Single substitutions in a minibinder against Megamonas Crp

Target, the DNA-binding transcriptional dual regulator Crp from Megamonas: MLNKNYYELLSTHFPAWTKLTKTQQQIIIDNATLISIDKNALIQNTQAGCSGVLIIKEGTLRVYTLSEQGKEITLYRLNAGDICILSASCVIKDITFDIYIDTLTKCELIQILPCAFSRVMQENIYLEALTYKLATQRLCTVTWAMQQMIFTSFDRRLAEFLLNESHTINSDTINMTHEQIAKLMGTAREVVTRMLKYFSTEGYVELMRGKVKILNKKALEKL

Starting binder, 64 residues: SEFERELIRKWIEGRELLEEMRRFARNGSGGERRRLLKAILKFLRELFRAIVRFYDEQERRRRQ

The predicted pose of the binder on its target:
């Protein structure tokens, strides 16, 4: 029974909440759970059941897949305010994804059972439109990432990674090791280290233990 | 490479699907919206598989 305080949480964090009928709101409330998960925890694998729709209240999730050799390939990340719908393959019964979801930080998530979400979605055009919007945003994000993979050299990809991370955390100092950066970029640590050393020599960044500080954003933008 | 060409084809298909969705968002019905949602999710699944094949090929070439 998850009804206490969840009305207030969902009214704040569930998009289109005011467009649901009171009955539809109650269906979501009755099937929602607030969960706290420590960083570096696996939330979903391909063999775990449907995790449902995940609303990220706090923290960052990473969505990835595995190569045949077991290497992790990061597809995208989700931050506070984002909603993960791919974790709810049961919402679209014909479609399953071979994806994993883990936490990059300590996270607070609102988990909504997929059958409840699907039931309301089938009866409410605003929630159906929201679901379509979320899928569209995911398609845009992945298509743009593909364009970068196909057409952008590694130096530009690293520069964009650093600039995007700086913007997300609102800081010029990125608290990541070279191995963490390589994991998120789908490359080898040695490649990241070599390119960061080049950036440091050129004065674009300063390298510190476990950190990369951006010194010249304009230079990185022009790569 | 053949895997790079597959990835480019999927990129083109993704852009075409985005265009169809933009036209539909202004004029579509609920039933058509559900059809497009399913198409988007199917495309994403196939795209992720193509990305995996591309990365596996890059890893094999790096080992040689």
């Amino acid at each position: 029974m998850l009804n206490k305080n969840y009305y207030e949480l969902l009214s704040t964090h569930f998009p289109a909440w005011t467009k649901l009928t009171k009955t539809q709101q109650q269906i979501i409330i009755d099937n929602a759970t607030l969960i706290s998960i420590d960083k570096n925890a696996l939330i979903q694998n391909t063999q775990a059941g449907c995790s449902g729709v995940l609303i990220i209240k706090e923290g960052t999730l990473r969505v990835y897949t595995l190569s045949e050799q077991g290497k992790e390939i990061t597809l995208y990340r989700l931050n506070a305010g984002d909603i993960c719908i791919l974790s709810a393959s049961c919402v679209i019964k014909d479609i399953t994804f071979d994806i994993y979801i883990d936490t990059l930080t300590k996270c607070e998530l609102i988990q909504i059972l997929p059958c409840a979400f699907s039931r309301v979605m089938q009866e409410n055009i605003y929630l159906e439109a929201l679901t379509y919007k979320l899928a569209t945003q995911r398609l845009c994000t992945v298509t743009w990432a593909m364009q970068q993979m196909i057409f952008t050299s590694f130096d530009r990809r690293l520069a964009e990674f650093l600039l995007n991370e700086s913007h997300t955390i609102n800081s010029d100092t990125i608290n990541m090791t070279h191995e963490q950066i390589a994991k998120l970029m789908g490359t080898a640590r040695e490649v990241v280290t070599r390119m960061l050393k080049y950036f440091s020599t050129e004065g674009y960044v300063e390298l510190m233990r476990g950190k990369v500080k951006i010194l010249n954003k304009k230079a990185l933008e022009k790569l | 490479s053949e895997f790079e060409r597959e990835l480019i084809r999927k990129w083109i298909e993704g852009r075409e699907l985005l265009e169809e969705m933009r036209r539909f968002a202004r004029n579509g019905s609920g039933g058509e919206r559900r059809r497009l949602l399913k198409a988007i999710l199917k495309f994403l699944r196939e795209l992720f598989r193509a990305i995996v094949r591309f990365y596996d090929e890059q890893e094999r070439r790096r080992r040689q």

The binder's two helices lay along a largely hydrophobic helical stretch of the target, from Glu128 to Phe151. Binder helix 2 also reached neighboring target strands and loops, including Leu75, Leu86 and Phe97. All structures and outcomes here were predicted by computation, and none was measured. Each step was compared with the parent sequence, the best design up to that point, and only improvements were carried forward.

1. L47M replaced a helix 2 leucine that touched target Val142 and Met146. The variant was predicted to bind better and became the parent sequence. Met47 kept both contacts and added target Leu139 and Thr143, suggesting that its longer, flexible chain fitted this surface more closely.

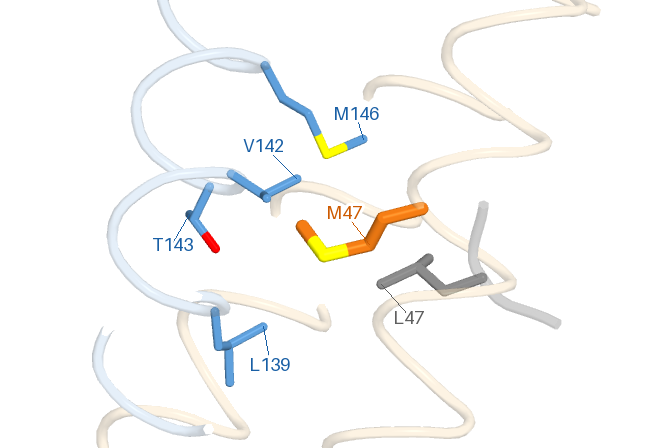
L47M beside target Leu139, Val142, Thr143 and Met146, with the old side chain gray, the new one orange and target residues blue. Dashes in these pictures mark polar contacts in a single prediction; the text counts only contacts that most of the models share.

2. F24N replaced a helix 1 ring resting on target Tyr132. The binder's modelled hold was essentially unchanged, and Phe24 stayed. Asn24 only grazed the tyrosine, so the contact between the rings probably contributed little.

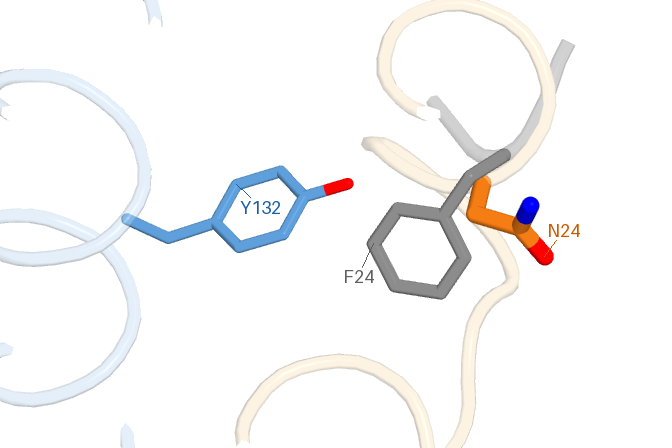
F24N beside target Tyr132.

3. I8R put arginine in helix 1 where isoleucine met target Ile150 and Val191. This binder was predicted to bind far more weakly than the parent sequence. It could not be placed reliably on the target, leaving its contacts unknown. A charged group may be poorly tolerated on this nonpolar patch.

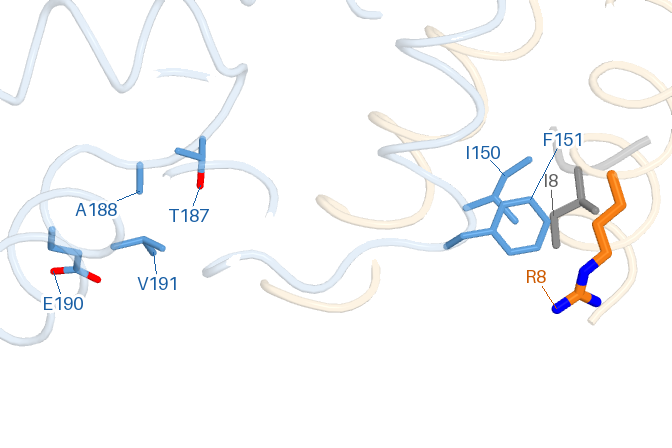
I8R with nearby target residues, including Ile150, Glu190 and Val191.

4. K10L changed a helix 1 lysine that only brushed target Met146. The variant's computed grip loosened greatly. Leu10 settled against that methionine, but binder Phe24, Arg33 and Met47 lost packing against target Tyr132, Glu128 and Leu139, respectively. The new contact may have shifted the binder at the expense of others.

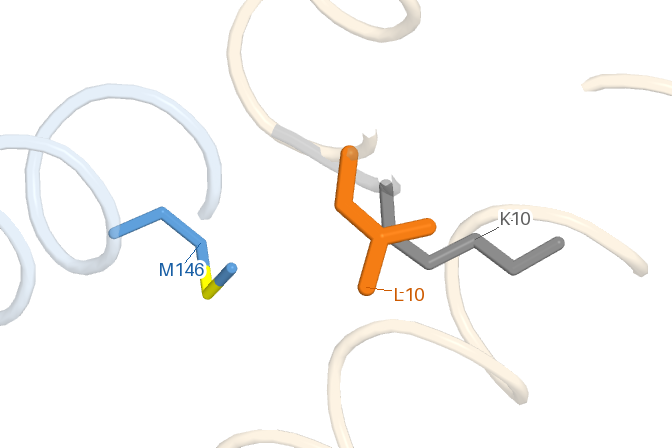
K10L beside target Met146.

5. W11Y altered the helix 1 tryptophan spanning target Thr143, Met146, Gln147, Ile150, Phe151 and Arg194. The predicted effect on binding was unfavorable. Tyr11 hydrogen-bonded to target Gln147 but no longer reached Phe151 or Arg194. The added bond apparently did not offset the smaller ring's reduced coverage.

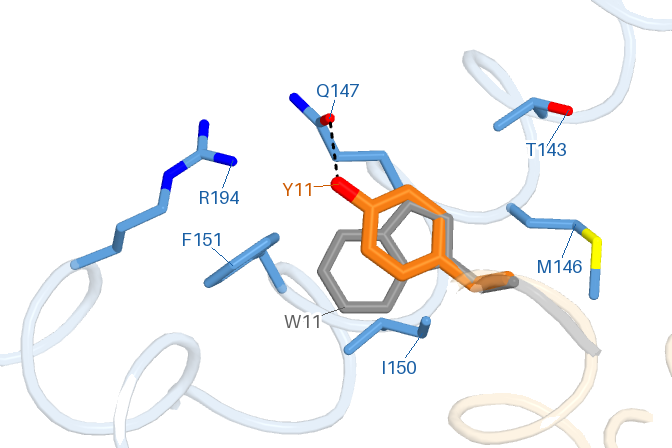
W11Y among target Thr143, Met146, Gln147, Ile150, Phe151 and Arg194.

6. F48Y added a hydroxyl to the helix 2 ring seated among target Leu75, Leu86, Phe97, Ile99 and Val142. The variant was predicted to bind far worse. Tyr48 lost target Ile99, and binder Met47 lost target Leu139 and Thr143. Burying a polar group in this hydrophobic pocket probably carried a desolvation cost and disturbed the fit.

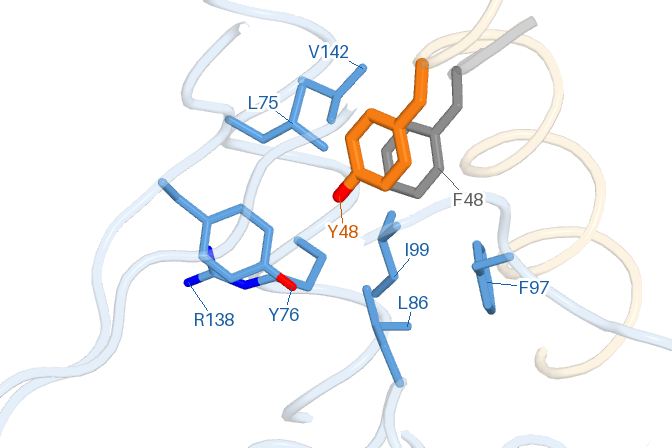
F48Y among target residues including Leu75, Leu86, Phe97, Ile99 and Val142.

7. M21V shortened a helix 1 residue lying against target Tyr132 and Thr136. The modelled hold tightened, and the substitution was carried forward. Val21 scarcely reached either residue, while binder Leu37 gained contact with target Tyr132. Other contacts were lost, including those of binder Leu44 and Met47 with target Leu139, so the contacts did not readily explain the improvement.

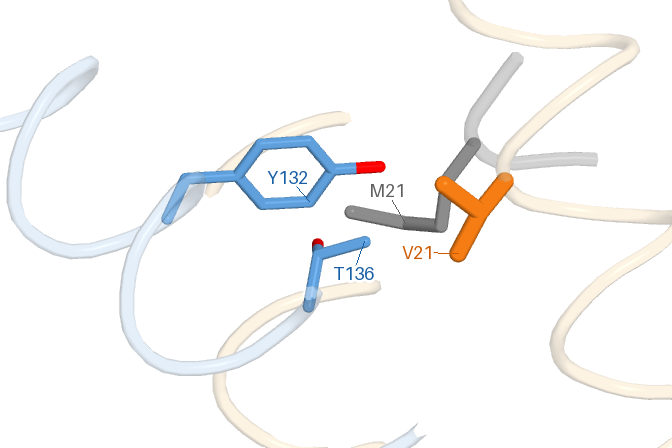
M21V beside target Tyr132 and Thr136.

8. L44Y enlarged a helix 2 residue that contacted target Arg138 and Val142. This binder was expected to bind much more weakly than the parent sequence. Tyr44 added target Leu86, Phe97 and Leu139 and hydrogen-bonded to the target backbone at Ala135 and Leu139. However, binder Phe48 lost target Val142, and binder Leu7 lost target Met146. The bulky ring may have crowded the pocket used by Phe48.

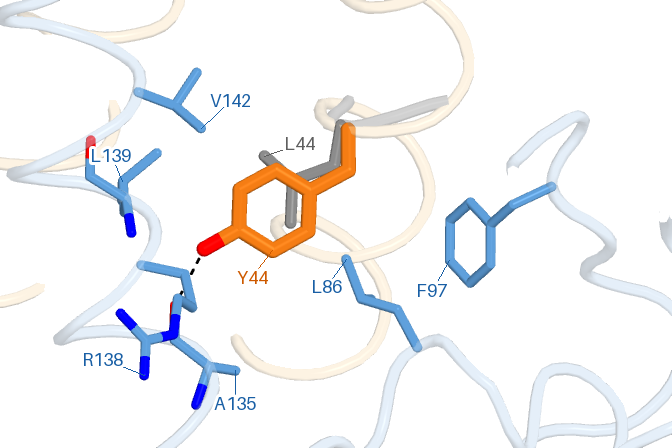
L44Y among target Leu86, Phe97, Ala135, Arg138, Leu139 and Val142.

9. L7I moved the branch point of a helix 1 side chain touching target Met146 and Ile150. The predicted grip neither tightened nor loosened appreciably, and Leu7 stayed. Ile7 met target Met149 instead, which binder Phe54 now also touched, suggesting an even exchange of hydrophobic contacts.

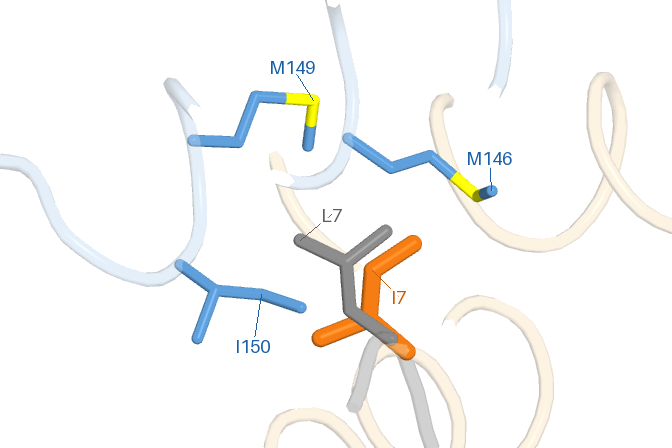
L7I beside target Met146, Met149 and Ile150.

10. E4K reversed the charge of a helix 1 glutamate that formed a salt bridge with target Arg157. The computed effect on binding was neutral, and Glu4 stayed. Lys4 lost the bridge and only skimmed target Ile150, implying that the ion pair was worth little, as is common at exposed edges.

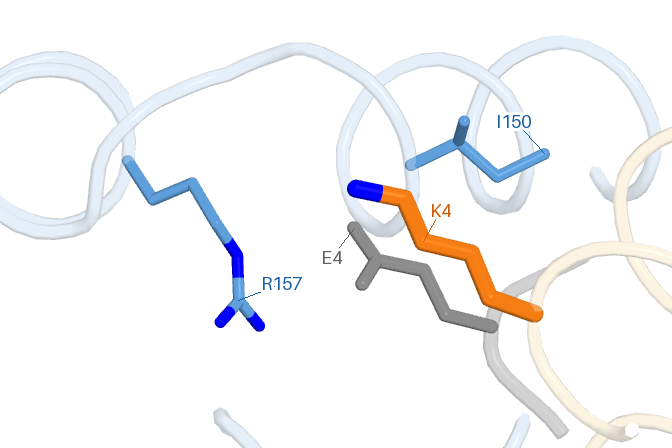
E4K beside target Ile150 and Arg157.

11. L18A truncated a helix 1 leucine covering target Leu139, Cys140 and Thr143. The variant was predicted to bind worse. Ala18 retained only marginal contact with Leu139, and its methyl group was probably too short to cover this part of the target helix.

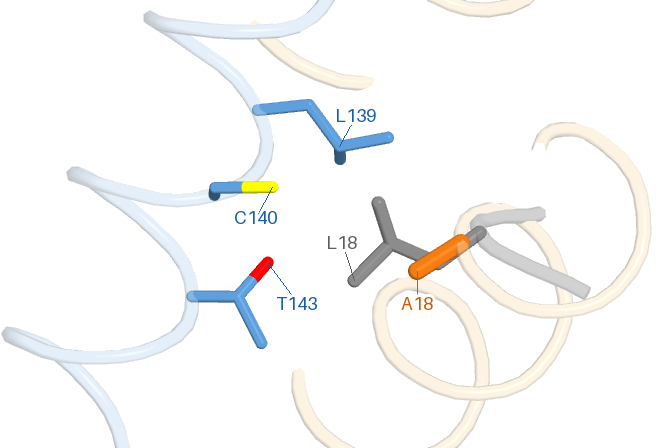
L18A beside target Leu139, Cys140 and Thr143.

12. F43L replaced a helix 2 ring that leaned on target Leu139. The modelled hold tightened, and this variant became the parent sequence. Leu43 itself hardly touched Leu139, but binder Leu44 and Met47 regained that residue, and binder Trp11 gained target Thr143. Removing bulk may have let these side chains seat more closely.

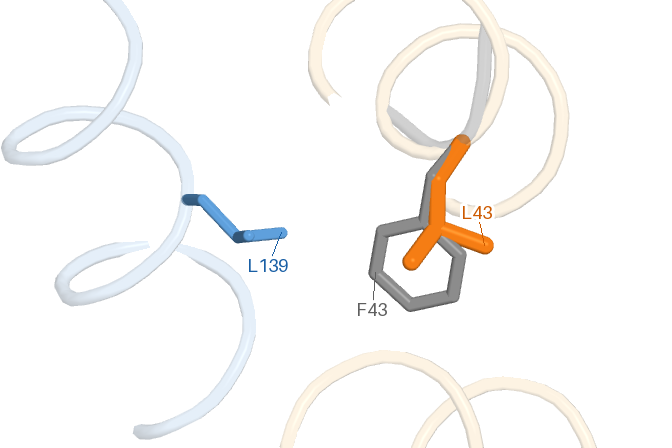
F43L beside target Leu139.

13. W11Y was applied again, now to a parent sequence containing Val21 and Leu43, in which Trp11 touched target Thr143, Met146, Gln147, Ile150 and Phe151. This binder was predicted to bind about as strongly as that parent, and Trp11 stayed. Tyr11 again lost target Phe151 but hydrogen-bonded to both Gln147 and Arg194. The bond to Arg194 may have supplied the compensation missing in step 5.

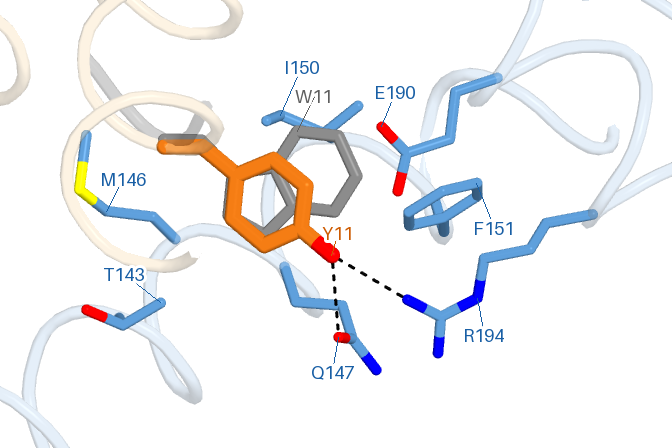
W11Y among target residues including Gln147, Phe151 and Arg194.

14. R5E reversed the charge of a helix 1 arginine with no consistent target contact. The computed grip remained about the same, and Arg5 stayed. Glu5 made only glancing contact with target Gly186, and probably lay too far out for its charge to matter.

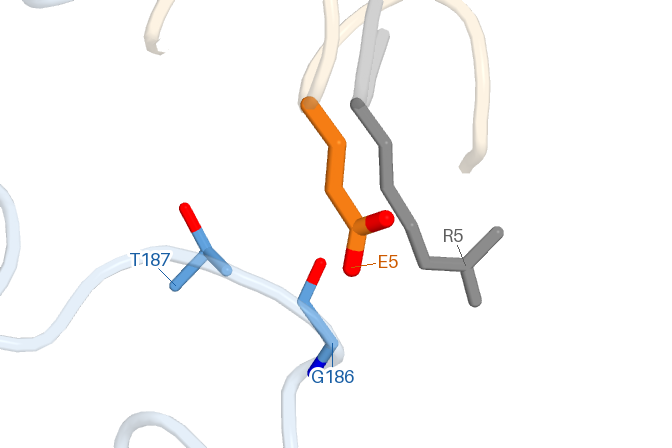
R5E beside target Gly186 and Thr187.

15. L37Q put an amide in helix 2 where leucine contacted target Ile92, Thr131 and Tyr132. The predicted effect on binding was neutral, and Leu37 stayed. Gln37 kept Thr131 and Tyr132 but lost Ile92, and binder Val21 and Ile40 lost target Tyr132. This end of the site was perhaps open enough to tolerate a polar group.

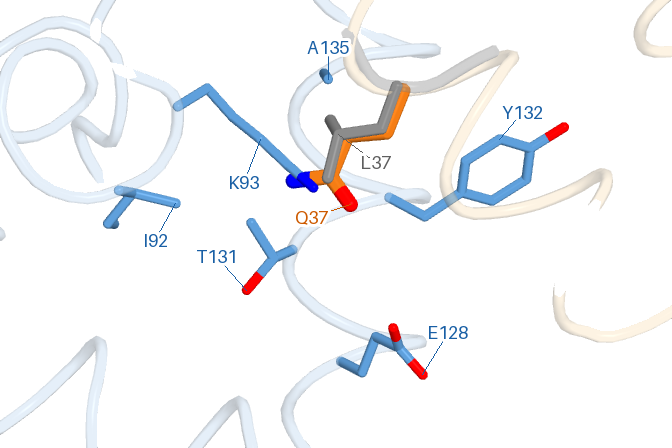
L37Q among target residues including Ile92, Thr131 and Tyr132.

The best design of the series, L47M+M21V+F43L, was predicted to bind far better than the starting binder, and its interface was modelled with confidence.

Final sequence: SEFERELIRKWIEGRELLEEVRRFARNGSGGERRRLLKAILKLLREMFRAIVRFYDEQERRRRQ

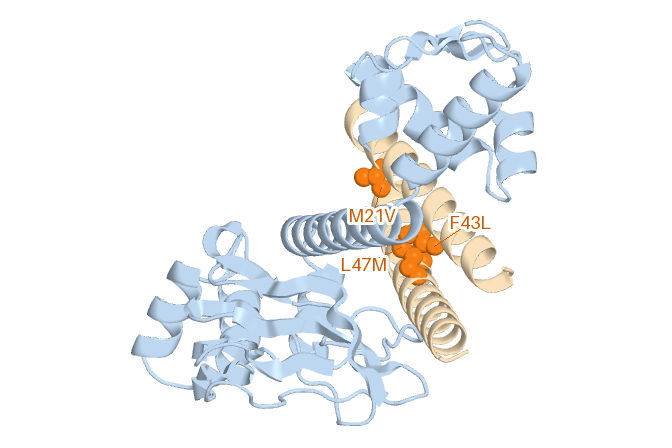
The final complex, with the target pale blue, the binder pale orange and the side chains that differ from the start as orange spheres.

Overall, the predictions favored a closely fitted hydrophobic face against target Leu139, Val142, Met146 and Ile150. On binder helix 1, this meant nonpolar Ile8, a leucine rather than alanine at 18, and a broad aromatic ring at 11, where tyrosine matched tryptophan in only one of two backgrounds. On helix 2, it meant phenylalanine at 48 for the pocket around target Phe97, leucine at 44 and flexible methionine at 47. The smaller Val21 and Leu43 were preferred alongside these core positions.

Binder positions 4, 5, 7, 24 and 37 tolerated the substitution tried at each, without gain. The predictions most strongly disfavored arginine at 8, leucine in place of Lys10, and tyrosine at 44 or 48. At positions 10 and 44, added local contacts came with losses elsewhere and much weaker predicted binding.